A nanobody against a Halobacillus DUF3221 protein

The target is a DUF3221 domain-containing protein from Halobacillus. Its site combines strands and loops, with exposed backbone, nonpolar side chains and charged groups all within reach of the binder, a 112-residue nanobody. Every structure and binding effect described here is predicted by computation, and none has been measured.

Target sequence: MKRALFFFLMILIFTACHPGQGEGGLLSKKQVLTIKPDADYIEMKDGAVYTHGVDWIEEKDYTKGERVGIVEEGMANHLPVGAELYTTKEPSGVLIAEYSGDTKRYLVAMGE

Starting binder: EVQLVESGGGLVQAGGSLRLSCVASGITDSYGRKAWYRQPPGNERDWVATIIQGFTVYADSVKGRFTVSRDNAKNTLYLQMNSLEPEDTATYYCWDGLYKIWGQGTLVTVSS

Modelled complex:
């Protein structure tokens, strides 16, 4: 009886904590911050959350695309209000942020 | 007025393939988050796949069989469905995350 209850609880806990099962396969801001409490993030108006610090995107060549936004109050935790957000011309999940003569790359937070 | 119109649904035998289209009109930003959902008869709407800037993620039940792609020049989102199973029978809906709108749906029936 106790082993069966423990096994049942383990299954529930495991399934409830599975990353990438946020809305539409994207991680929510809450899920991102649960995984990494000090994540450097942007939350876009379409509900997508992007994070900085992904090594493999820093090594790729990207062509700056169209400006798709400017950071507004509450959108980001490290980028200043007024930072400009650009897509890439290449198909990617990357945003290029520009502010104060610097740039940073952000990758959409998806499961898997 | 912003609209999404799905097409390409129909009757297909198990093991067959279909390609669904979702044409967006009145949308000026074709790079935002978009998704496919489906509603099996008598059930709730389930997430199928998401695309954001060419990055894609799939529900486990369709991974390896379904492929999402986007043609930005035509403002069209595609869902290629291969190796269809009777459990894939549903009304398929396109969704746009920026405008938070749904299409009318297109019915897919997979016979055994």
């Amino acid at each position: 009886m106790k082993r069966a209850l423990f096994f049942f609880l383990m299954i529930l806990i495991f399934t409830a904590c599975h990353p990438g099962q946020g809305e539409g396969g994207l991680l929510s801001k809450k899920q991102v911050l649960t995984i990494k409490p000090d994540a450097d993030y942007i939350e876009m108006k379409d509900g997508a959350v992007y994070t900085h610090g992904v090594d493999w995107i820093e090594e790729k060549d990207y062509t700056k695309g169209e400006r798709v936004g400017i950071v507004e109050e509450g959108m980001a935790n490290h980028l200043p209000v007024g930072a400009e957000l650009y897509t890439t011309k290449e198909p990617s999940g990357v945003l290029i942020a520009e502010y104060s003569g610097d740039t940073k790359r952000y990758l959409v937070a998806m499961g898997e | 007025e912003v609209q999404l119109v799905e097409s390409g649904g129909g009757l297909v035998q198990a093991g067959g393939s279909l390609r669904l289209s979702c044409v967006a009109s009145g949308i000026t930003d074709s790079y935002g988050r978009k998704a496919w959902y489906r509603q099996p008869p008598g059930n709730e709407r389930d997430w199928v796949a998401t695309i954001i800037q060419g990055f894609t993620v799939y529900a486990d039940s369709v991974k390896g069989r379904f492929t999402v792609s986007r043609d930005n020049a035509k403002n069209t989102l595609y869902l290629q469905m291969n190796s269809l199973e009777p459990e894939d029978t549903a009304t398929y809906y396109c969704w746009d995350g920026l405008y938070k709108i749904w299409g009318q749906g297109t019915l897919v029936t997979v016979s055994s």

Residues are numbered sequentially along each chain, without an antibody numbering scheme. In the starting model, the binder's Arg33, in CDR1, hydrogen-bonds to the backbone of target Glu23 and Asp46 and lies against Leu26 and Asp46. Binder Trp47, in the framework, and Thr50, in CDR2, both hydrogen-bond to the backbone of target Gly24. Further along CDR2, Gln53 meets target Thr87, Phe55 covers target Gly93, Val108 and Met110, and Val57 touches the same methionine. In CDR3, Leu98 rests on target Lys45. Each trial makes a swap in the best design so far, called the parent.

The first trial puts alanine in place of binder Arg33. Versus the parent, this variant is predicted to be an equally good binder. The arginine's side-chain hydrogen bonds and packing disappear, while the main-chain hydrogen bond to target Asp46 survives and binder Tyr31 gains contact with target Val68. The long side chain seems dispensable in this setting, although the new contact may offset its loss. A tie leaves the parent unchanged.

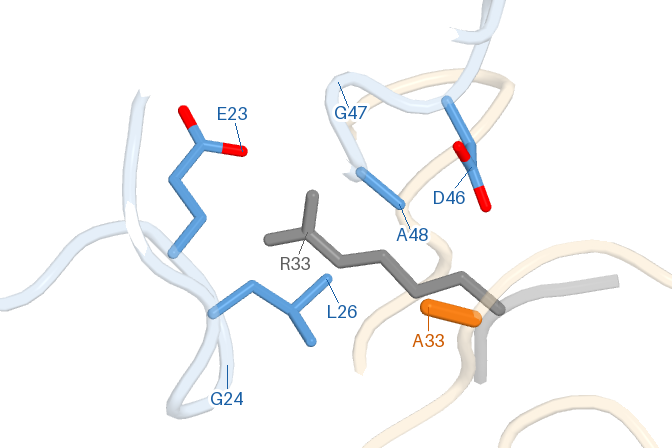
Alanine (orange) in place of binder Arg33 (gray), with target residues including Glu23, Leu26 and Asp46 in blue. Throughout, dashed lines are the polar contacts of just the one model drawn; the text goes by what most predictions agree on, which may be fewer bonds.

The next trial puts leucine in place of Thr56, in the binder's CDR2. The prediction is that binding is flat. Neither side chain makes lasting contact with the target, which may be why the change in polarity matters little. The pose shifts, bringing binder Tyr31 against target Val68 and taking binder Val57 off target Met110. The swap is not kept.

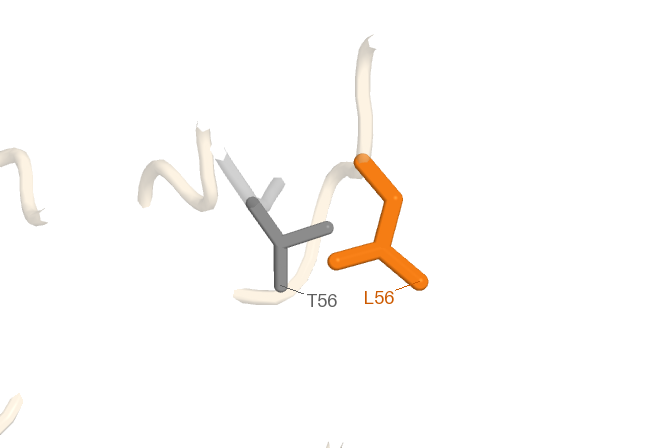
Leucine in place of binder Thr56, with no target residue near enough to be drawn.

Aspartate in place of Leu98, in the binder's CDR3, is a predicted loss for binding. Leucine lies against target Lys45, whereas aspartate gives up that contact and only grazes target Asp46. A nearby lysine does not guarantee a salt bridge, and none forms. The likely cost is the loss of nonpolar contact together with a negative charge placed near another. Leu98 stays.

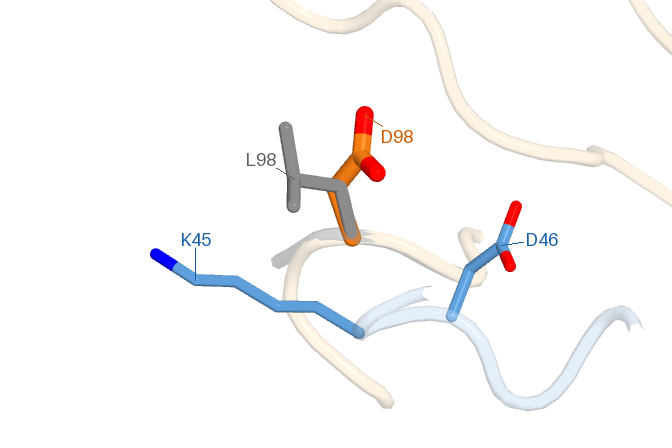
Aspartate in place of binder Leu98, with target Lys45 and Asp46.

With serine in place of Gly54, in CDR2, the binder is modelled to engage the target about as strongly as the parent does. Glycine only brushes target Pro91, and serine does the same. Its short hydroxyl side chain finds no steady hydrogen-bond partner on the target, and the parent stands.

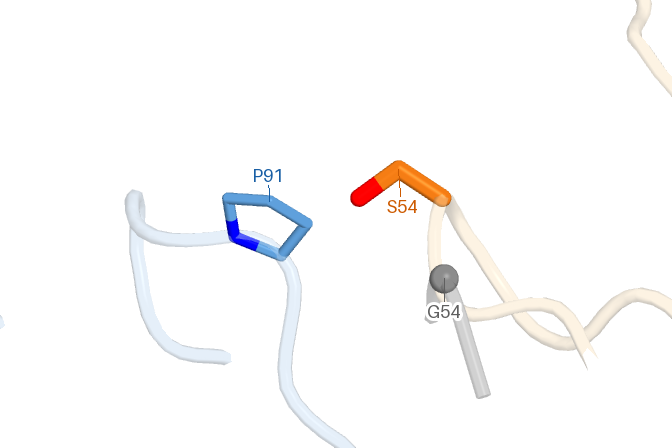
Serine in place of binder Gly54, with target Pro91.

Asparagine in place of binder Arg33 keeps predicted affinity at about the parent's level. It preserves the main-chain hydrogen bond and the packing with target Asp46, but loses the arginine's side-chain hydrogen bonds and its contact with target Leu26. Binder Tyr31 again picks up target Val68. As with alanine, a smaller residue appears to serve in the starting design, but it brings no advantage and Arg33 remains.

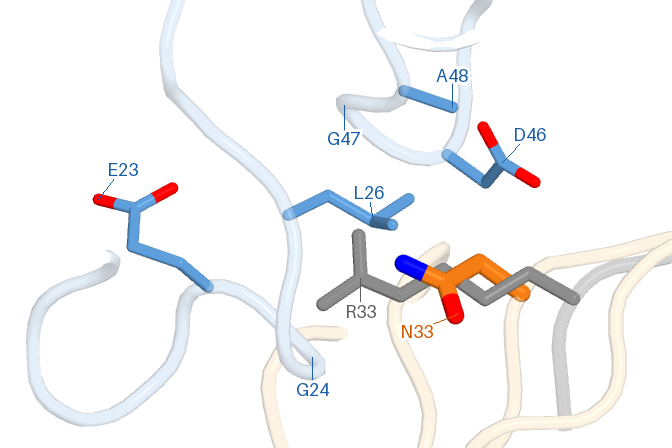
Asparagine in place of binder Arg33, with target residues including Glu23, Leu26 and Asp46.

Putting asparagine in place of binder Gly54 improves the modelled grip on the target. The pose shifts, and the glancing contact with target Pro91 becomes close packing, joined by hydrogen bonds to the backbone of target Thr88, Lys89 and Glu90. Binder Phe55 also settles against the proline. An amide reaches farther than serine's hydroxyl and has separate donor and acceptor groups, which plausibly suits this exposed backbone. This variant becomes the parent.

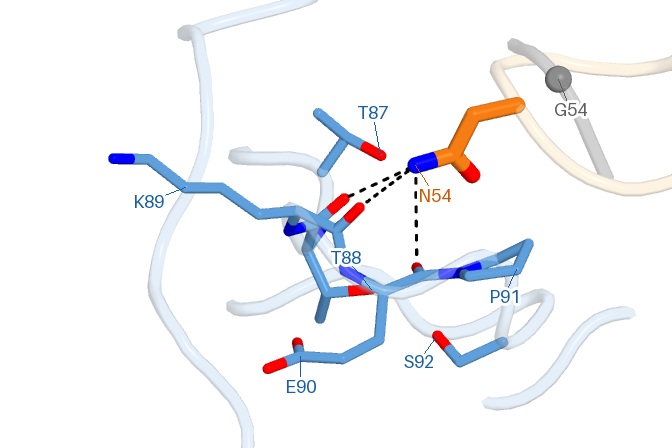
Asparagine in place of binder Gly54, with the old binder laid onto the new pose and target Thr87 through Ser92 drawn.

The next trial puts lysine in place of Ser30, in the binder's CDR1. Versus the parent, this variant is predicted to be the stronger binder. Serine has no steady partner on the target, while lysine forms a salt bridge with target Glu66. Binder Tyr31 also gains contact with target Thr87. The long, positive side chain appears to extend the interface to an acid that serine cannot reach. Lys30 is carried forward alongside Asn54.

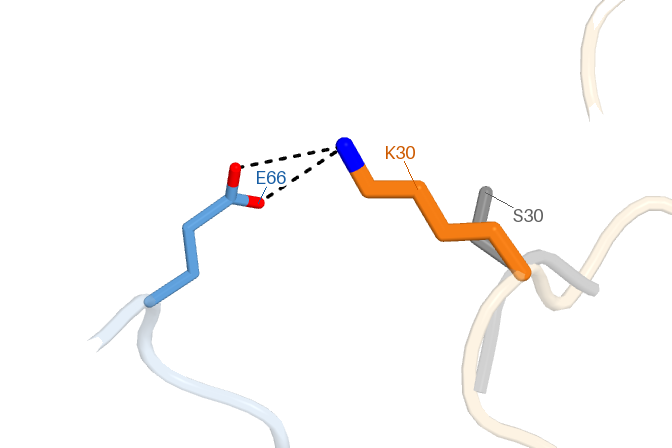
Lysine in place of binder Ser30, with target Glu66.

For isoleucine in place of Gln53, in the binder's CDR2, computed binding is flat. In this parent the glutamine hydrogen-bonds to target Tyr50 and Thr87. Isoleucine cannot make those bonds and instead leans on the threonine, while binder Tyr31 loses its own contact there. Nonpolar packing may roughly repay the lost hydrogen bonds, whose net worth is often modest because water competes for them. Gln53 stays.

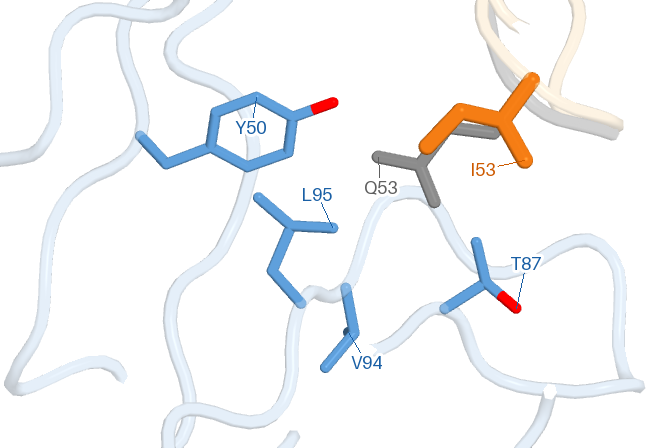
Isoleucine in place of binder Gln53, with target Tyr50, Thr87, Val94 and Leu95.

Asparagine in place of Thr50, in the binder's CDR2, is a large predicted loss for binding. The hydrogen bond to the backbone of target Gly24 persists, and asparagine adds packing there. Nearby, binder Ile52 trades target Tyr50 for target Leu26, and binder Tyr31 leaves target Thr87. These changes do not readily explain so large a drop, though the longer amide may fit poorly where the compact threonine sits. The swap is dropped.

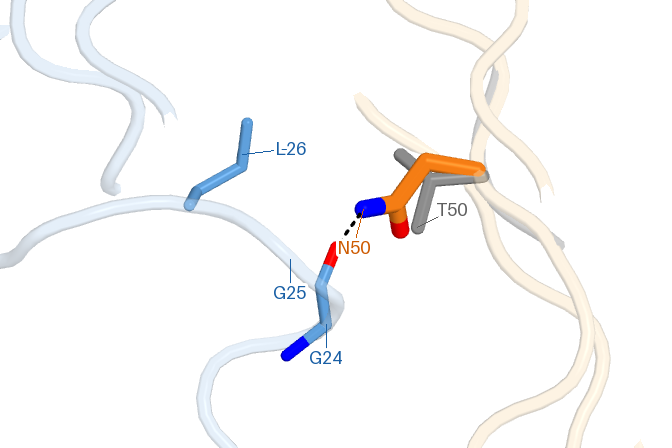
Asparagine in place of binder Thr50, with target Gly24, Gly25 and Leu26.

With serine in place of Tyr31, in CDR1, the binder is expected to engage the target about as strongly as the parent does. Tyrosine hydrogen-bonds to target Glu66 and lies across Glu66, Val68 and Thr87, and serine keeps none of this. The binder also loses the Lys30 salt bridge and the Gln53 hydrogen bonds. Elsewhere, binder Tyr37 gains a hydrogen bond to the backbone of target Glu23 and contact with Gly24, and the main chain of binder Arg45 bonds to target Gln21. The tie may therefore reflect compensation across the interface. Tyr31 is retained.

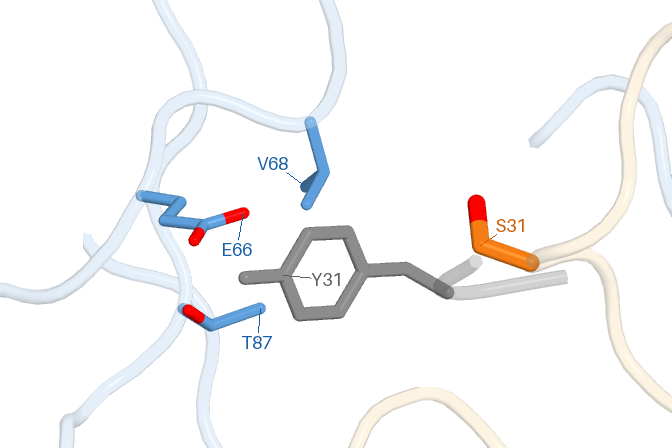
Serine in place of binder Tyr31, with target Glu66, Val68 and Thr87.

Arginine in place of Phe55, in the binder's CDR2, keeps predicted affinity near the parent's baseline. The ring touches target Pro91, Ser92, Gly93, Val108 and Met110, of which arginine retains Ser92, Gly93 and Met110. Binder Gln53 takes over from binder Ile52 in packing against target Tyr50, and binder Tyr37 loses a hydrogen bond to the backbone of target Gly24. Arginine's aliphatic stem and flat tip may cover enough surface to stand in for the ring. The parent is unchanged.

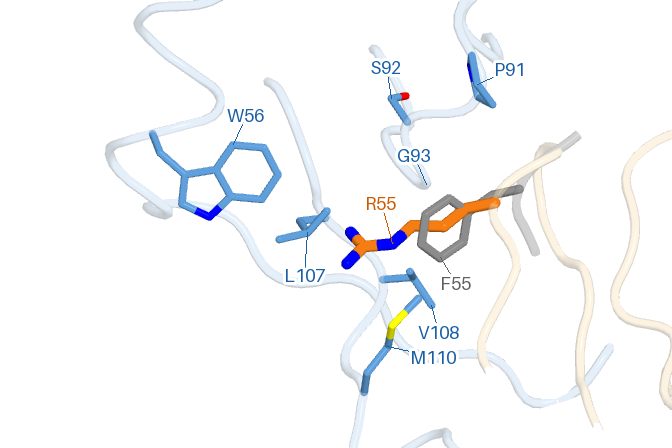
Arginine in place of binder Phe55, with target residues including Pro91, Ser92, Gly93, Val108 and Met110.

Putting valine in place of Ile52, in the binder's CDR2, improves the predicted grip on the target. Isoleucine presses on target Tyr50, while valine, one carbon smaller, sits in light contact with target Leu26, Asp46, Ala48, Tyr50 and Val108. Binder Tyr37 loses its hydrogen bond to the backbone of target Gly24. The contacts alone do not account for the gain, but a smaller branched side chain may fit this largely nonpolar spot with less crowding. Val52 joins Lys30 and Asn54 in the parent.

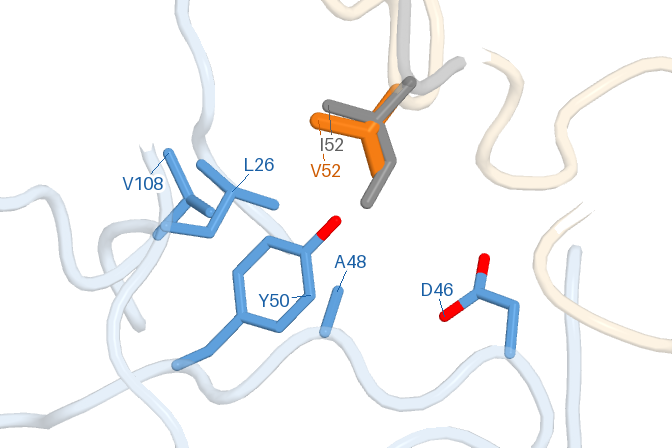
Valine in place of binder Ile52, with target Leu26, Asp46, Ala48, Tyr50 and Val108.

The next trial puts isoleucine in place of binder Leu98. Versus the parent, the variant is predicted to bind about equally well. Its packing moves from target Lys45 to Asp46, binder Phe55 gains contact with target Pro91, and binder Arg33 loses a hydrogen bond to the backbone of target Gly47. Taken with the aspartate result, this suggests that nonpolar character matters more here than exact shape. Leu98 stays.

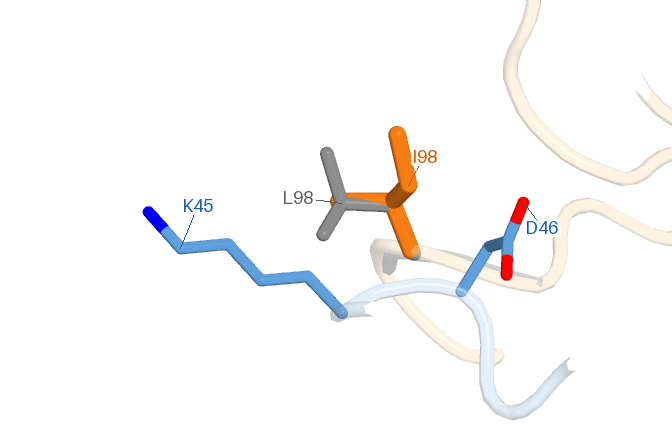
Isoleucine in place of binder Leu98, with target Lys45 and Asp46.

For tyrosine in place of binder Arg33, predicted binding is sharply down. In this parent, arginine hydrogen-bonds to the backbone of target Glu23 and Gly47. Tyrosine bonds to that of Glu23 and Gly24, and keeps both the packing on Leu26 and Asp46 and the main-chain bond to Asp46. Binder Leu98 also gains contact with that aspartate. Lost charge is an incomplete explanation, since alanine and asparagine are tolerated in the starting design. The rigid ring may fit badly, or the present pose may depend more on arginine. The swap is not kept.

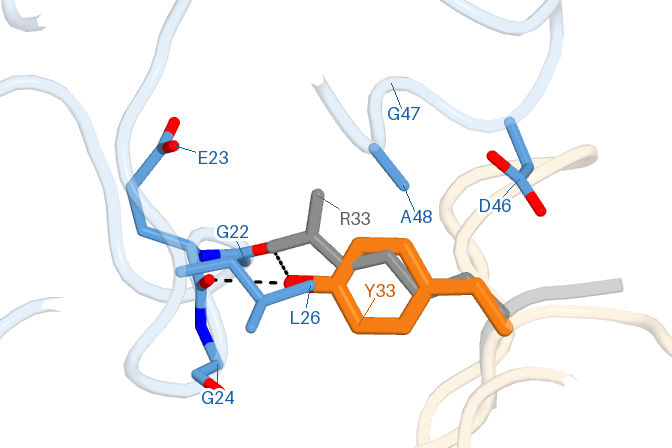
Tyrosine in place of binder Arg33, with target residues including Glu23, Gly24, Leu26, Asp46 and Gly47.

Arginine in place of binder Lys30 is predicted to be binding-neutral. Both side chains form the salt bridge with target Glu66, although with arginine binder Gln53 loses its hydrogen bond to target Thr87. Either long, positive residue appears to serve, and Lys30 remains.

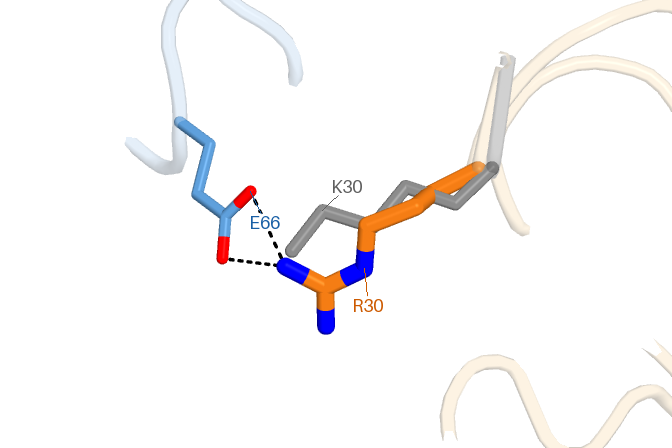
Arginine in place of binder Lys30, with target Glu66.

With isoleucine in place of Arg33, the binder is modelled to engage the target far less strongly than the parent does. Packing on target Leu26 and Asp46 and the main-chain bond survive, but the side-chain hydrogen bonds to target Glu23 and Gly47 are gone. Binder Tyr37 and Thr50 gain contacts with target Gly24, while binder Gln53 loses its bond to target Thr87. As with tyrosine, the cause may be inflexible bulk or a greater reliance on arginine in this parent. The small residues appear only in the starting background, so the two explanations cannot be separated. Arg33 stays.

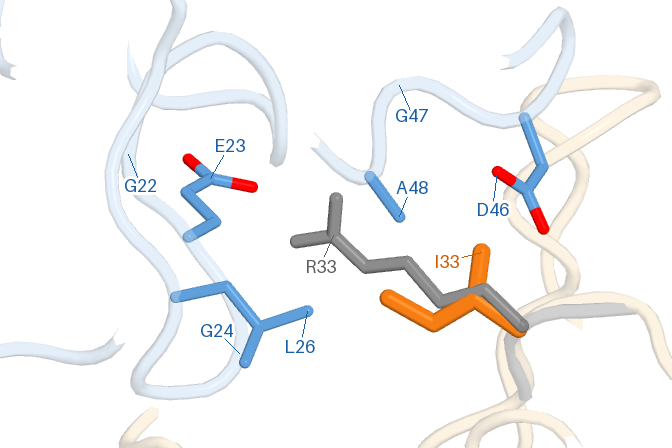
Isoleucine in place of binder Arg33, with target residues including Glu23, Leu26, Asp46 and Gly47.

The best design overall carries lysine in place of Ser30, valine in place of Ile52 and asparagine in place of Gly54. It is predicted to bind far better than the starting design, and its interface is modelled with confidence.

Final binder: EVQLVESGGGLVQAGGSLRLSCVASGITDKYGRKAWYRQPPGNERDWVATIVQNFTVYADSVKGRFTVSRDNAKNTLYLQMNSLEPEDTATYYCWDGLYKIWGQGTLVTVSS

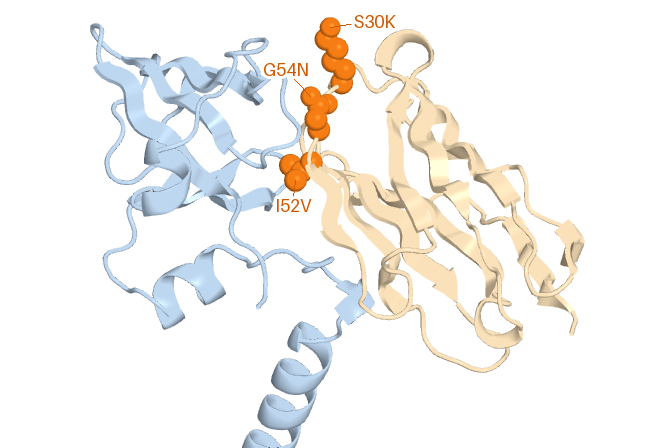
The whole final complex, with the target pale blue, the binder pale orange and the side chains of binder Lys30, Val52 and Asn54 as orange spheres.

The predictions favor a binder that reaches the target's exposed backbone with side chains of well-matched size. In CDR1, they favor lysine or arginine at position 30, facing target Glu66, and arginine at position 33, spanning the backbone of target Glu23 and Gly47. Binder Trp47 and Thr50 hold the backbone of target Gly24, although Trp47 is never varied. In CDR2, valine is preferred to isoleucine at position 52, and asparagine to glycine or serine at position 54. That asparagine keeps its packing on target Pro91 in the final model but not its earlier hydrogen bonds, so those bonds may not be the source of its advantage.

Binder positions 31, 53 and 55 contribute contacts, yet each tolerates a very different side chain, and position 98 accepts either leucine or isoleucine beside target Lys45 and Asp46. The predictions disfavor aspartate at binder position 98, and strongly disfavor asparagine at position 50 and tyrosine or isoleucine at position 33, even where much of the local contact is preserved.